How can a small helical protein cover a surface where hydrophobic side chains, charged groups and exposed backbone lie side by side? That is the problem posed by this site, a set of strands and loops on a GNAT family acetyltransferase from the PVC group of bacteria.

Target sequence: MHRSGGGHVFSKSRLSPPPGDVERYPTEMHVDIRDASTHDAAAISLLVSSLAREHIGPSLGPGGLDVLIASLDFDSTLQRLKDDWLHLAAFDDRDLVAVVVVKPPIHLYHLFVRSDLQRSGIGTKLLDEADRRVQRSCGLRLATVNSSLNAVSAYMRFGFKPDGGVVDIDGVRFQPMSRHDCG

Starting 72-residue minibinder: MSRLNRRGGTGPEAVLAYYLQQVEFWYPKRGTKEGRELARYYYEQFMEVYERYKDDPEAQELKRELEEVLAQ

Predicted starting complex, target first:
Amino acid sequence: MHRSGGGHVFSKSRLSPPPGDVERYPTEMHVDIRDASTHDAAAISLLVSSLAREHIGPSLGPGGLDVLIASLDFDSTLQRLKDDWLHLAAFDDRDLVAVVVVKPPIHLYHLFVRSDLQRSGIGTKLLDEADRRVQRSCGLRLATVNSSLNAVSAYMRFGFKPDGGVVDIDGVRFQPMSRHDCG
Amino acid sequence: MSRLNRRGGTGPEAVLAYYLQQVEFWYPKRGTKEGRELARYYYEQFMEVYERYKDDPEAQELKRELEEVLAQ
């Protein structure tokens, strides 16, 4: 399972109601994974911006969050969809709960999963499908990601390794990572 | 290529140097699909940063080094 949120963020769930309510959700939810379109741009932008503020923002330098959020806004999201970057989105009924974005052909641009679902395997399912799509289109696997500092260990579980040191440009901080076994 | 950024060598020169190093590694392997795609990726990443800092003498020097790699 991949966690794209911060490692110290925790909320399993709200406490159960009084004793007459014994059912809990299943620990795994059924989600529908499909290609996103320009009609999904607002939902994607809202999801990724919210998660970036919560989980990435604390690790950024001065002004870095504003720069990052600008890159995640509606217009930027819409443009990437129009540029045919691969967007795979996971939905619980009508609610967008996760997204993976590939900058063609082999760069993992985003992987975001709603915080309450990060232990559900959705991130792994999205990444695996993105890998299959990239392999079908160019014969390679996703090879690079610029990881937020909070997500490095999650990407290591996917086989990425740090490649060079942490980068800080105008307060935006990230760890470049690559999958060395592809070489 | 040195750490010129006060936060552990993470400034634009360090970024450019990192991307240059990656182009140096992958460009000689451009006869393979993987080498070609990664060399192109890191070249594009270099140029995105370079355009923001192209009046910086250190960035200009790194650009010249990139050009030497690509001339091989």
């Amino acid at each position: 399972m991949h966690r794209s949120g911060g490692g110290h963020v925790f909320s399993k769930s709200r406490l159960s109601p009084p004793p007459g309510d014994v059912e809990r959700y299943p620990t795994e939810m059924h989600v529908d994974i499909r290609d996103a379109s320009t009609h999904d741009a607002a939902a994607i932008s809202l999801l990724v911006s919210s998660l970036a503020r919560e989980h990435i923002g604390p690790s950024l330098g001065p002004g870095g969050l504003d720069v990052l959020i600008a890159s995640l806004d509606f217009d930027s999201t819409l443009q990437r969809l129009k540029d045919d970057w691969l967007h795979l989105a996971a939905f619980d009924d009508r609610d967008l709960v996760a997204v993976v974005v590939v900058k063609p052909p082999i760069h993992l641009y985003h992987l975001f999963v709603r915080s309450d679902l990060q232990r559900s395997g959705i991130g792994t399912k999205l990444l695996d499908e993105a890998d299959r799509r990239v392999q079908r289109s160019c014969g390679l696997r996703l090879a690079t990601v610029n990881s937020s500092l909070n997500a490095v260990s999650a990407y290591m579980r996917f086989g990425f390794k740090p490649d060079g040191g942490v980068v800080d440009i105008d307060g935006v901080r990230f760890q470049p990572m690559s999958r060395h076994d592809c070489g | 290529m040195s750490r010129l950024n006060r936060r552990g060598g993470t400034g634009p020169e360090a970024v450019l140097a990192y991307y240059l190093q990656q182009v140096e590694f992958w460009y000689p392997k451009r006869g393979t699909k993987e080498g070609r795609e990664l060399a192109r990726y890191y070249y594009e990443q270099f140029m995105e940063v370079y355009e923001r800092y192209k009046d910086d003498p250190e960035a200009q020097e790194l650009k010249r080094e990139l050009e030497e790699v690509l001339a091989q």

Every structure here, and every gain, loss or tie, is computed rather than measured. Each candidate is made from, and compared with, the best design so far, called the template. All mutations are in the binder, and residues numbered above 100 belong to the target.

## Positions 37 and 52

Problem: What do E37D and R52T, both in helix 3, do together?

Solution: The candidate ranks worse. In the template, E37 rests against target P105 and L140, while R52 grazes D170. The candidate cannot be placed reliably on the target, and neither mutation can be blamed alone.

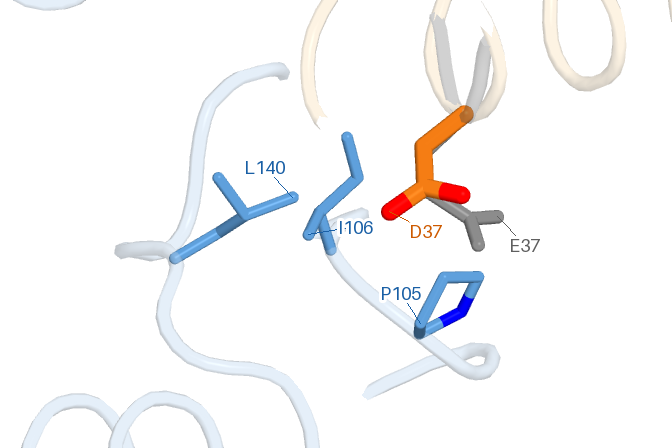
E37D overlaid on the template's pose, with the old side chain gray, the new one orange, and target P105, I106 and L140 blue. Here and below, any dashes link polar atoms that lie close in one sampled model; the text counts only contacts that most of the models share.

## Positions 42 and 49

Problem: How do Y42N and V49Y fare in helix 3?

Solution: Predicted binding is weaker. Y42 only brushes the target, whereas V49 packs against I169. Tyrosine may be too bulky there, but with paired mutations and no dependable pose, that is conjecture.

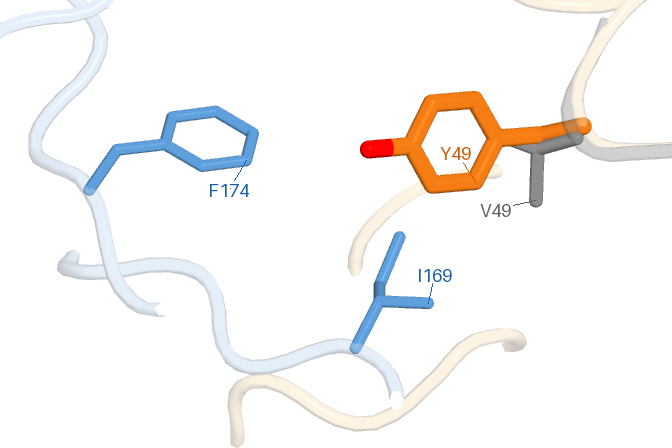
V49Y overlaid on the template's pose, beside target I169 and F174.

## Position 35

Problem: What follows from G35A in helix 3?

Solution: It ranks better and becomes the template. Neither residue touches the target steadily, but neighboring E34 gains packing with H180 and a hydrogen bond to the C182 backbone, despite approaching the like-charged D181. Alanine probably steadies the helix more than flexible glycine does.

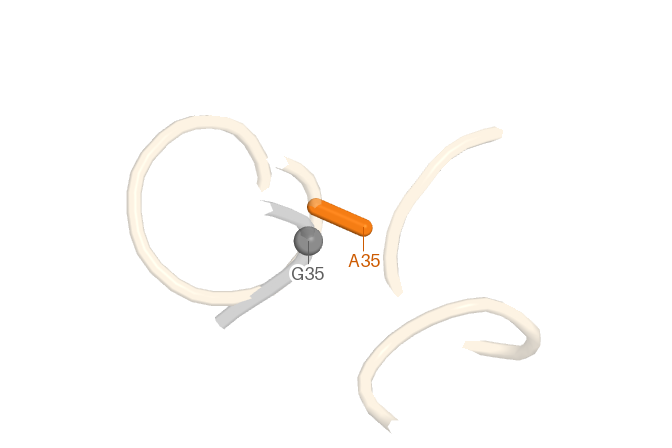
G35A, with no target residue near enough to draw.

## Position 37

Problem: What happens with E37A in helix 3?

Solution: Predicted affinity is higher, and the mutation is kept. Glutamate lies against target P105 and L140, while alanine only skims these and I106. The benefit may come from alanine's preference for helices, or from removing a charge beside a hydrophobic patch.

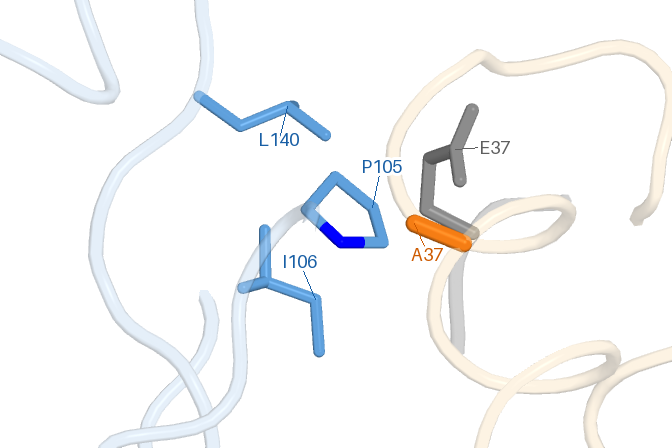
E37A beside target P105, I106 and L140.

## Position 37 again

Problem: How does A37S compare?

Solution: Serine is inferior by the score, so alanine stays. S37 packs against target I106, but binder E34 loses its contacts with H180 and D181. Serine is more polar and favors helices less, which could explain the result.

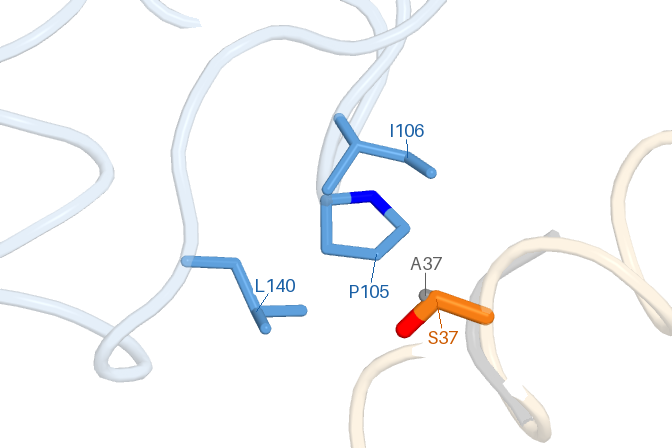
A37S beside target P105, I106 and L140.

## Position 44

Problem: What is the effect of E44Y in helix 3?

Solution: It is predicted to destabilize the complex. E44 forms a salt bridge with K103 on a target strand, while tyrosine finds no lasting partner. The lost charge pair is the likely cause.

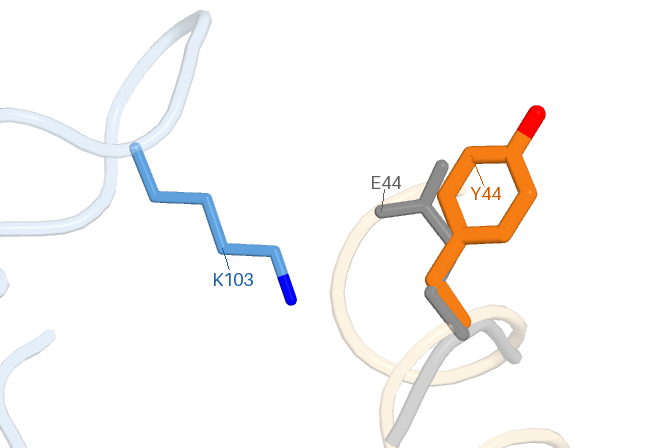
E44Y with target K103.

## Positions 15 and 34

Problem: What if V15E in helix 2 accompanies E34V in helix 3?

Solution: The candidate ranks far worse, with no trustworthy pose. V15 normally sits against target V167 and I169, and E34 hydrogen-bonds to the backbone of D181 and C182. Either putting a charge into a hydrophobic contact or removing those bonds could be responsible.

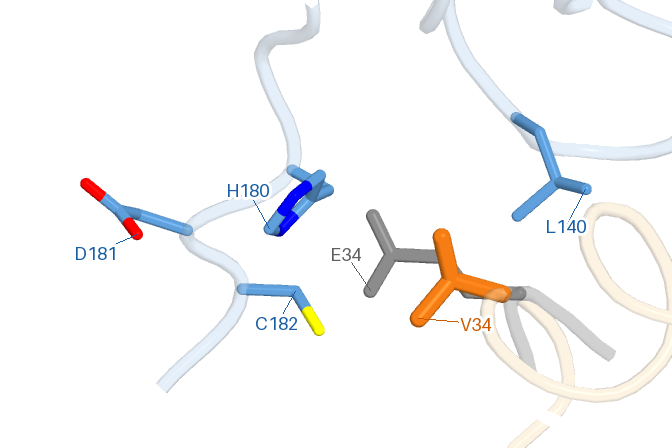
E34V near target L140, H180, D181 and C182.

## Position 22

Problem: What does Q22K do in helix 2?

Solution: Predicted binding is much stronger, making this the template. Glutamine hardly reaches target D163, but the longer, positive lysine forms a salt bridge with it. This apparently outweighs losing the contacts of E34 with C182 and the salt bridge from R52 to D170.

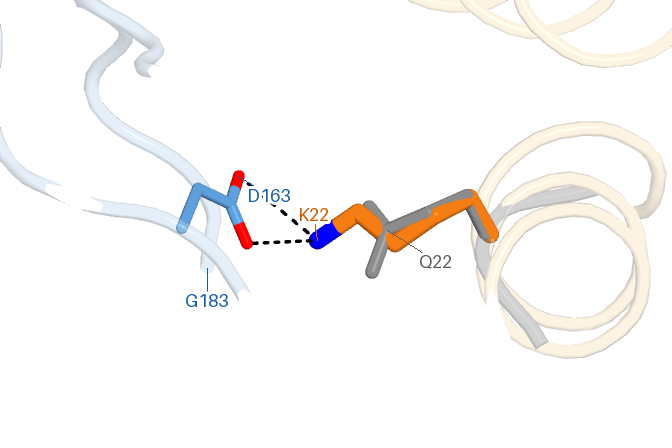
Q22K with target D163 and G183.

## Position 18

Problem: Where does Y18N, in helix 2, rank?

Solution: It ranks worse. Tyrosine hydrogen-bonds to the target's D163 backbone and lies against D163, G164 and P176. Asparagine keeps only glancing contact and seems too short to make that bond. Elsewhere, R52 regains its salt bridge with D170, while E48 loses one with K103.

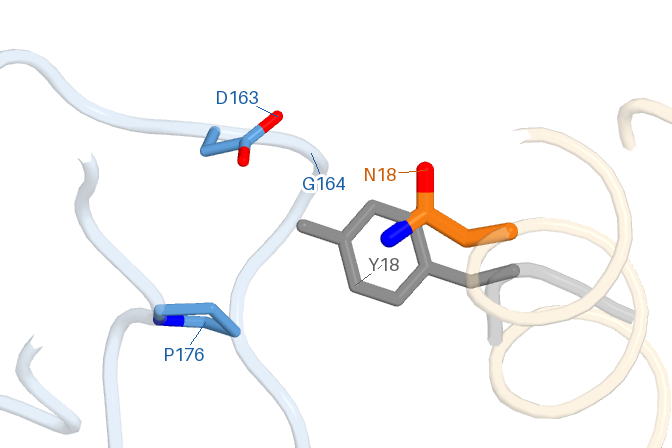
Y18N near target D163, G164 and P176.

## Positions 41 and 45

Problem: What comes of combining Y41D and Q45W in helix 3?

Solution: Predicted affinity is far lower, and no reliable pose emerges. Y41 covers target H107 and T144 and hydrogen-bonds to H107 and N146, while Q45 lightly touches K103 and N146. Losing the ring at 41 may be costly, though crowding by tryptophan is also possible.

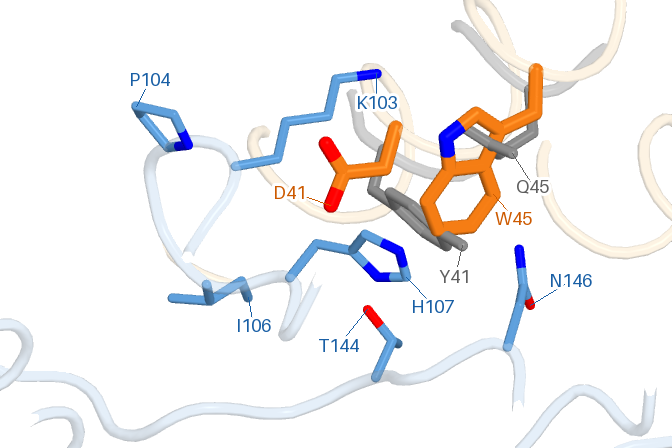
Y41D and Q45W near target K103, H107, T144 and N146.

## Position 22 again

Problem: How does the complex respond to K22F?

Solution: The mutation is predicted to destabilize it greatly. Phenylalanine cannot replace lysine's salt bridge with target D163, and the binder's placement becomes uncertain. Since glutamine also trails lysine, positive charge seems to be what counts here.

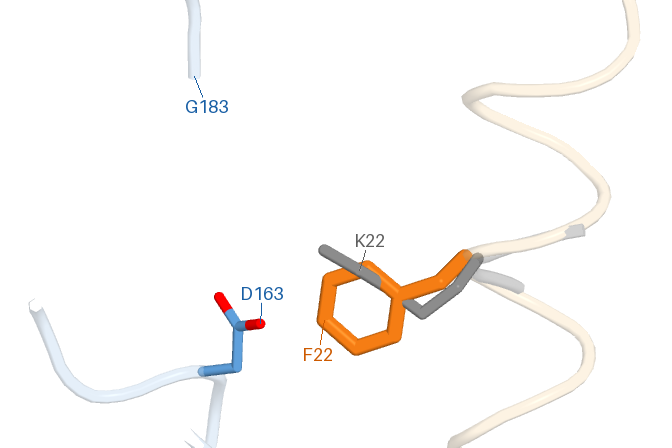
K22F with target D163 and G183.

## Position 33

Problem: What does K33W bring to helix 3?

Solution: By the score, it is far inferior. Both residues hydrogen-bond to the target's C138 backbone and pack against L140, and tryptophan adds packing with C138. The salt bridge from E48 to K103 disappears, but the contacts do not readily explain so large a drop.

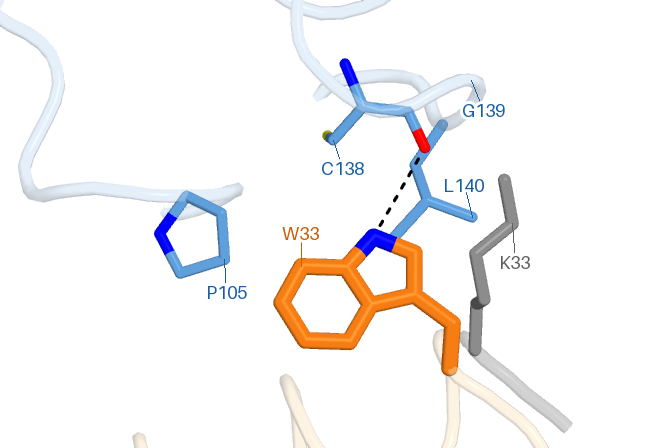
K33W near target P105, C138, G139 and L140.

## Positions 18 and 41

Problem: How does Y18H in helix 2 fare alongside Y41F in helix 3?

Solution: The pair ranks better, and both mutations enter the template. H18 retains the hydrogen bond to the target's D163 backbone without tyrosine's packing. F41 does the reverse, still covering H107 and T144 while giving up the hydrogen bonds. Binder Y42 also gains a hydrogen bond to H180, and R52 a salt bridge with D170. Each replacement may preserve what matters most at its position, but neither can be credited alone.

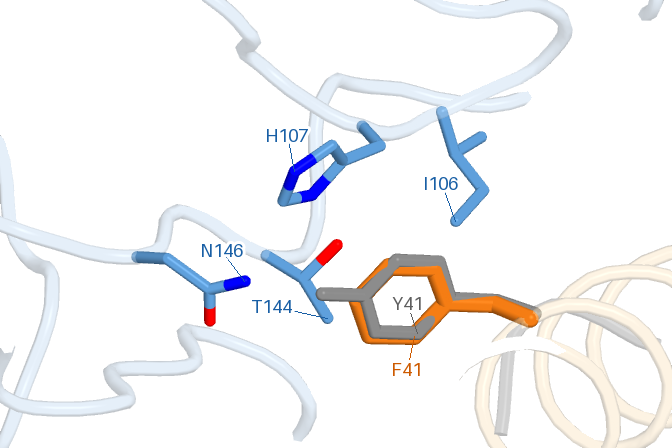
Y41F near target I106, H107, T144 and N146.

## Positions 42 and 48

Problem: What results from Y42R with E48P in helix 3?

Solution: Predicted binding is much weaker, with no convincing pose. In the template, Y42 hydrogen-bonds to target H180 and E48 scarcely meets K103. Proline probably disrupts the helix, although replacing the tyrosine may contribute.

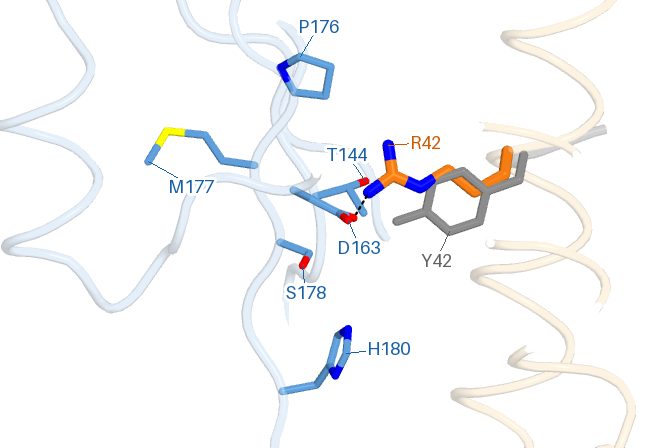
Y42R near target T144, D163, S178 and H180.

## Position 45

Problem: What happens with Q45E in helix 3?

Solution: Predicted affinity is essentially unchanged, and the template keeps Q45. Glutamate turns a faint contact with target N146 into a hydrogen bond, but R52 loses its packing and salt bridge with D170. The changes may cancel.

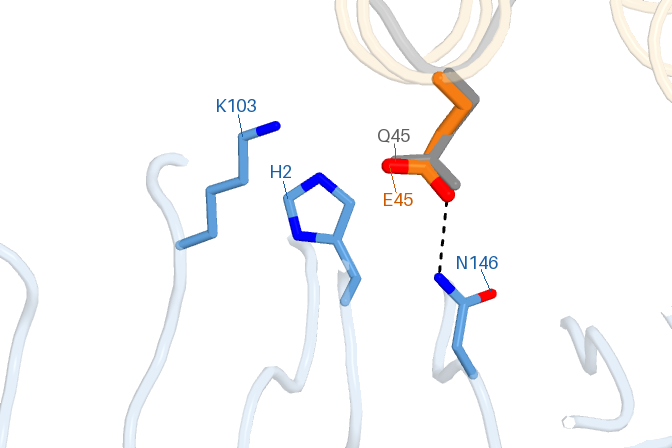
Q45E with target H2, K103 and N146.

## What this target wants

The best design carries Y18H, Q22K, G35A, E37A and Y41F. It ranks far better than the start, and its interface is predicted with confidence.

Final sequence: MSRLNRRGGTGPEAVLAHYLQKVEFWYPKRGTKEARALARFYYEQFMEVYERYKDDPEAQELKRELEEVLAQ

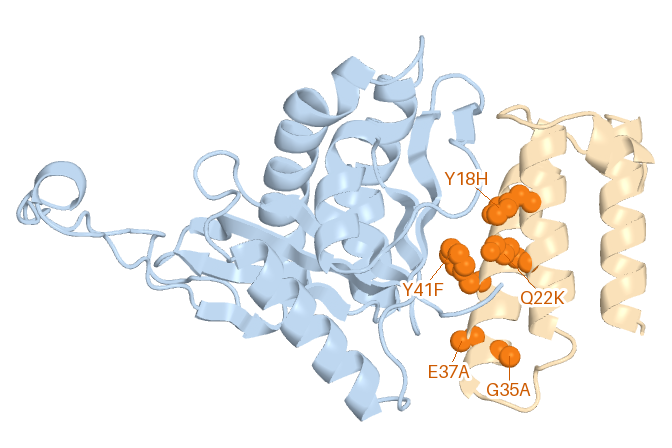
The final complex, with the target pale blue, the binder pale orange and the mutated side chains as orange spheres.

Most clearly, the predictions favor a positive side chain at binder position 22, paired with target D163. They also appear to favor a residue at 18 that can hydrogen-bond to the D163 backbone, an aromatic ring at 41 over H107 and T144, and an acid at 44 facing K103. Alanine suits 35 and 37, probably by supporting the helix.

In the final model, hydrophobic V15, V49 and Y53 cover the target's V167 and I169 patch, with R52 pairing with D170 nearby. F25, W26, L38 and Y42 gather around the target's tail from H180 to G183, and K33 rests on L140.

The predictions disfavor removing the charge at 22 or 44, and placing asparagine at 18, serine at 37 or tryptophan at 33. Acids at 15 or 41 and proline within helix 3 also look risky, although that evidence comes only from paired mutations.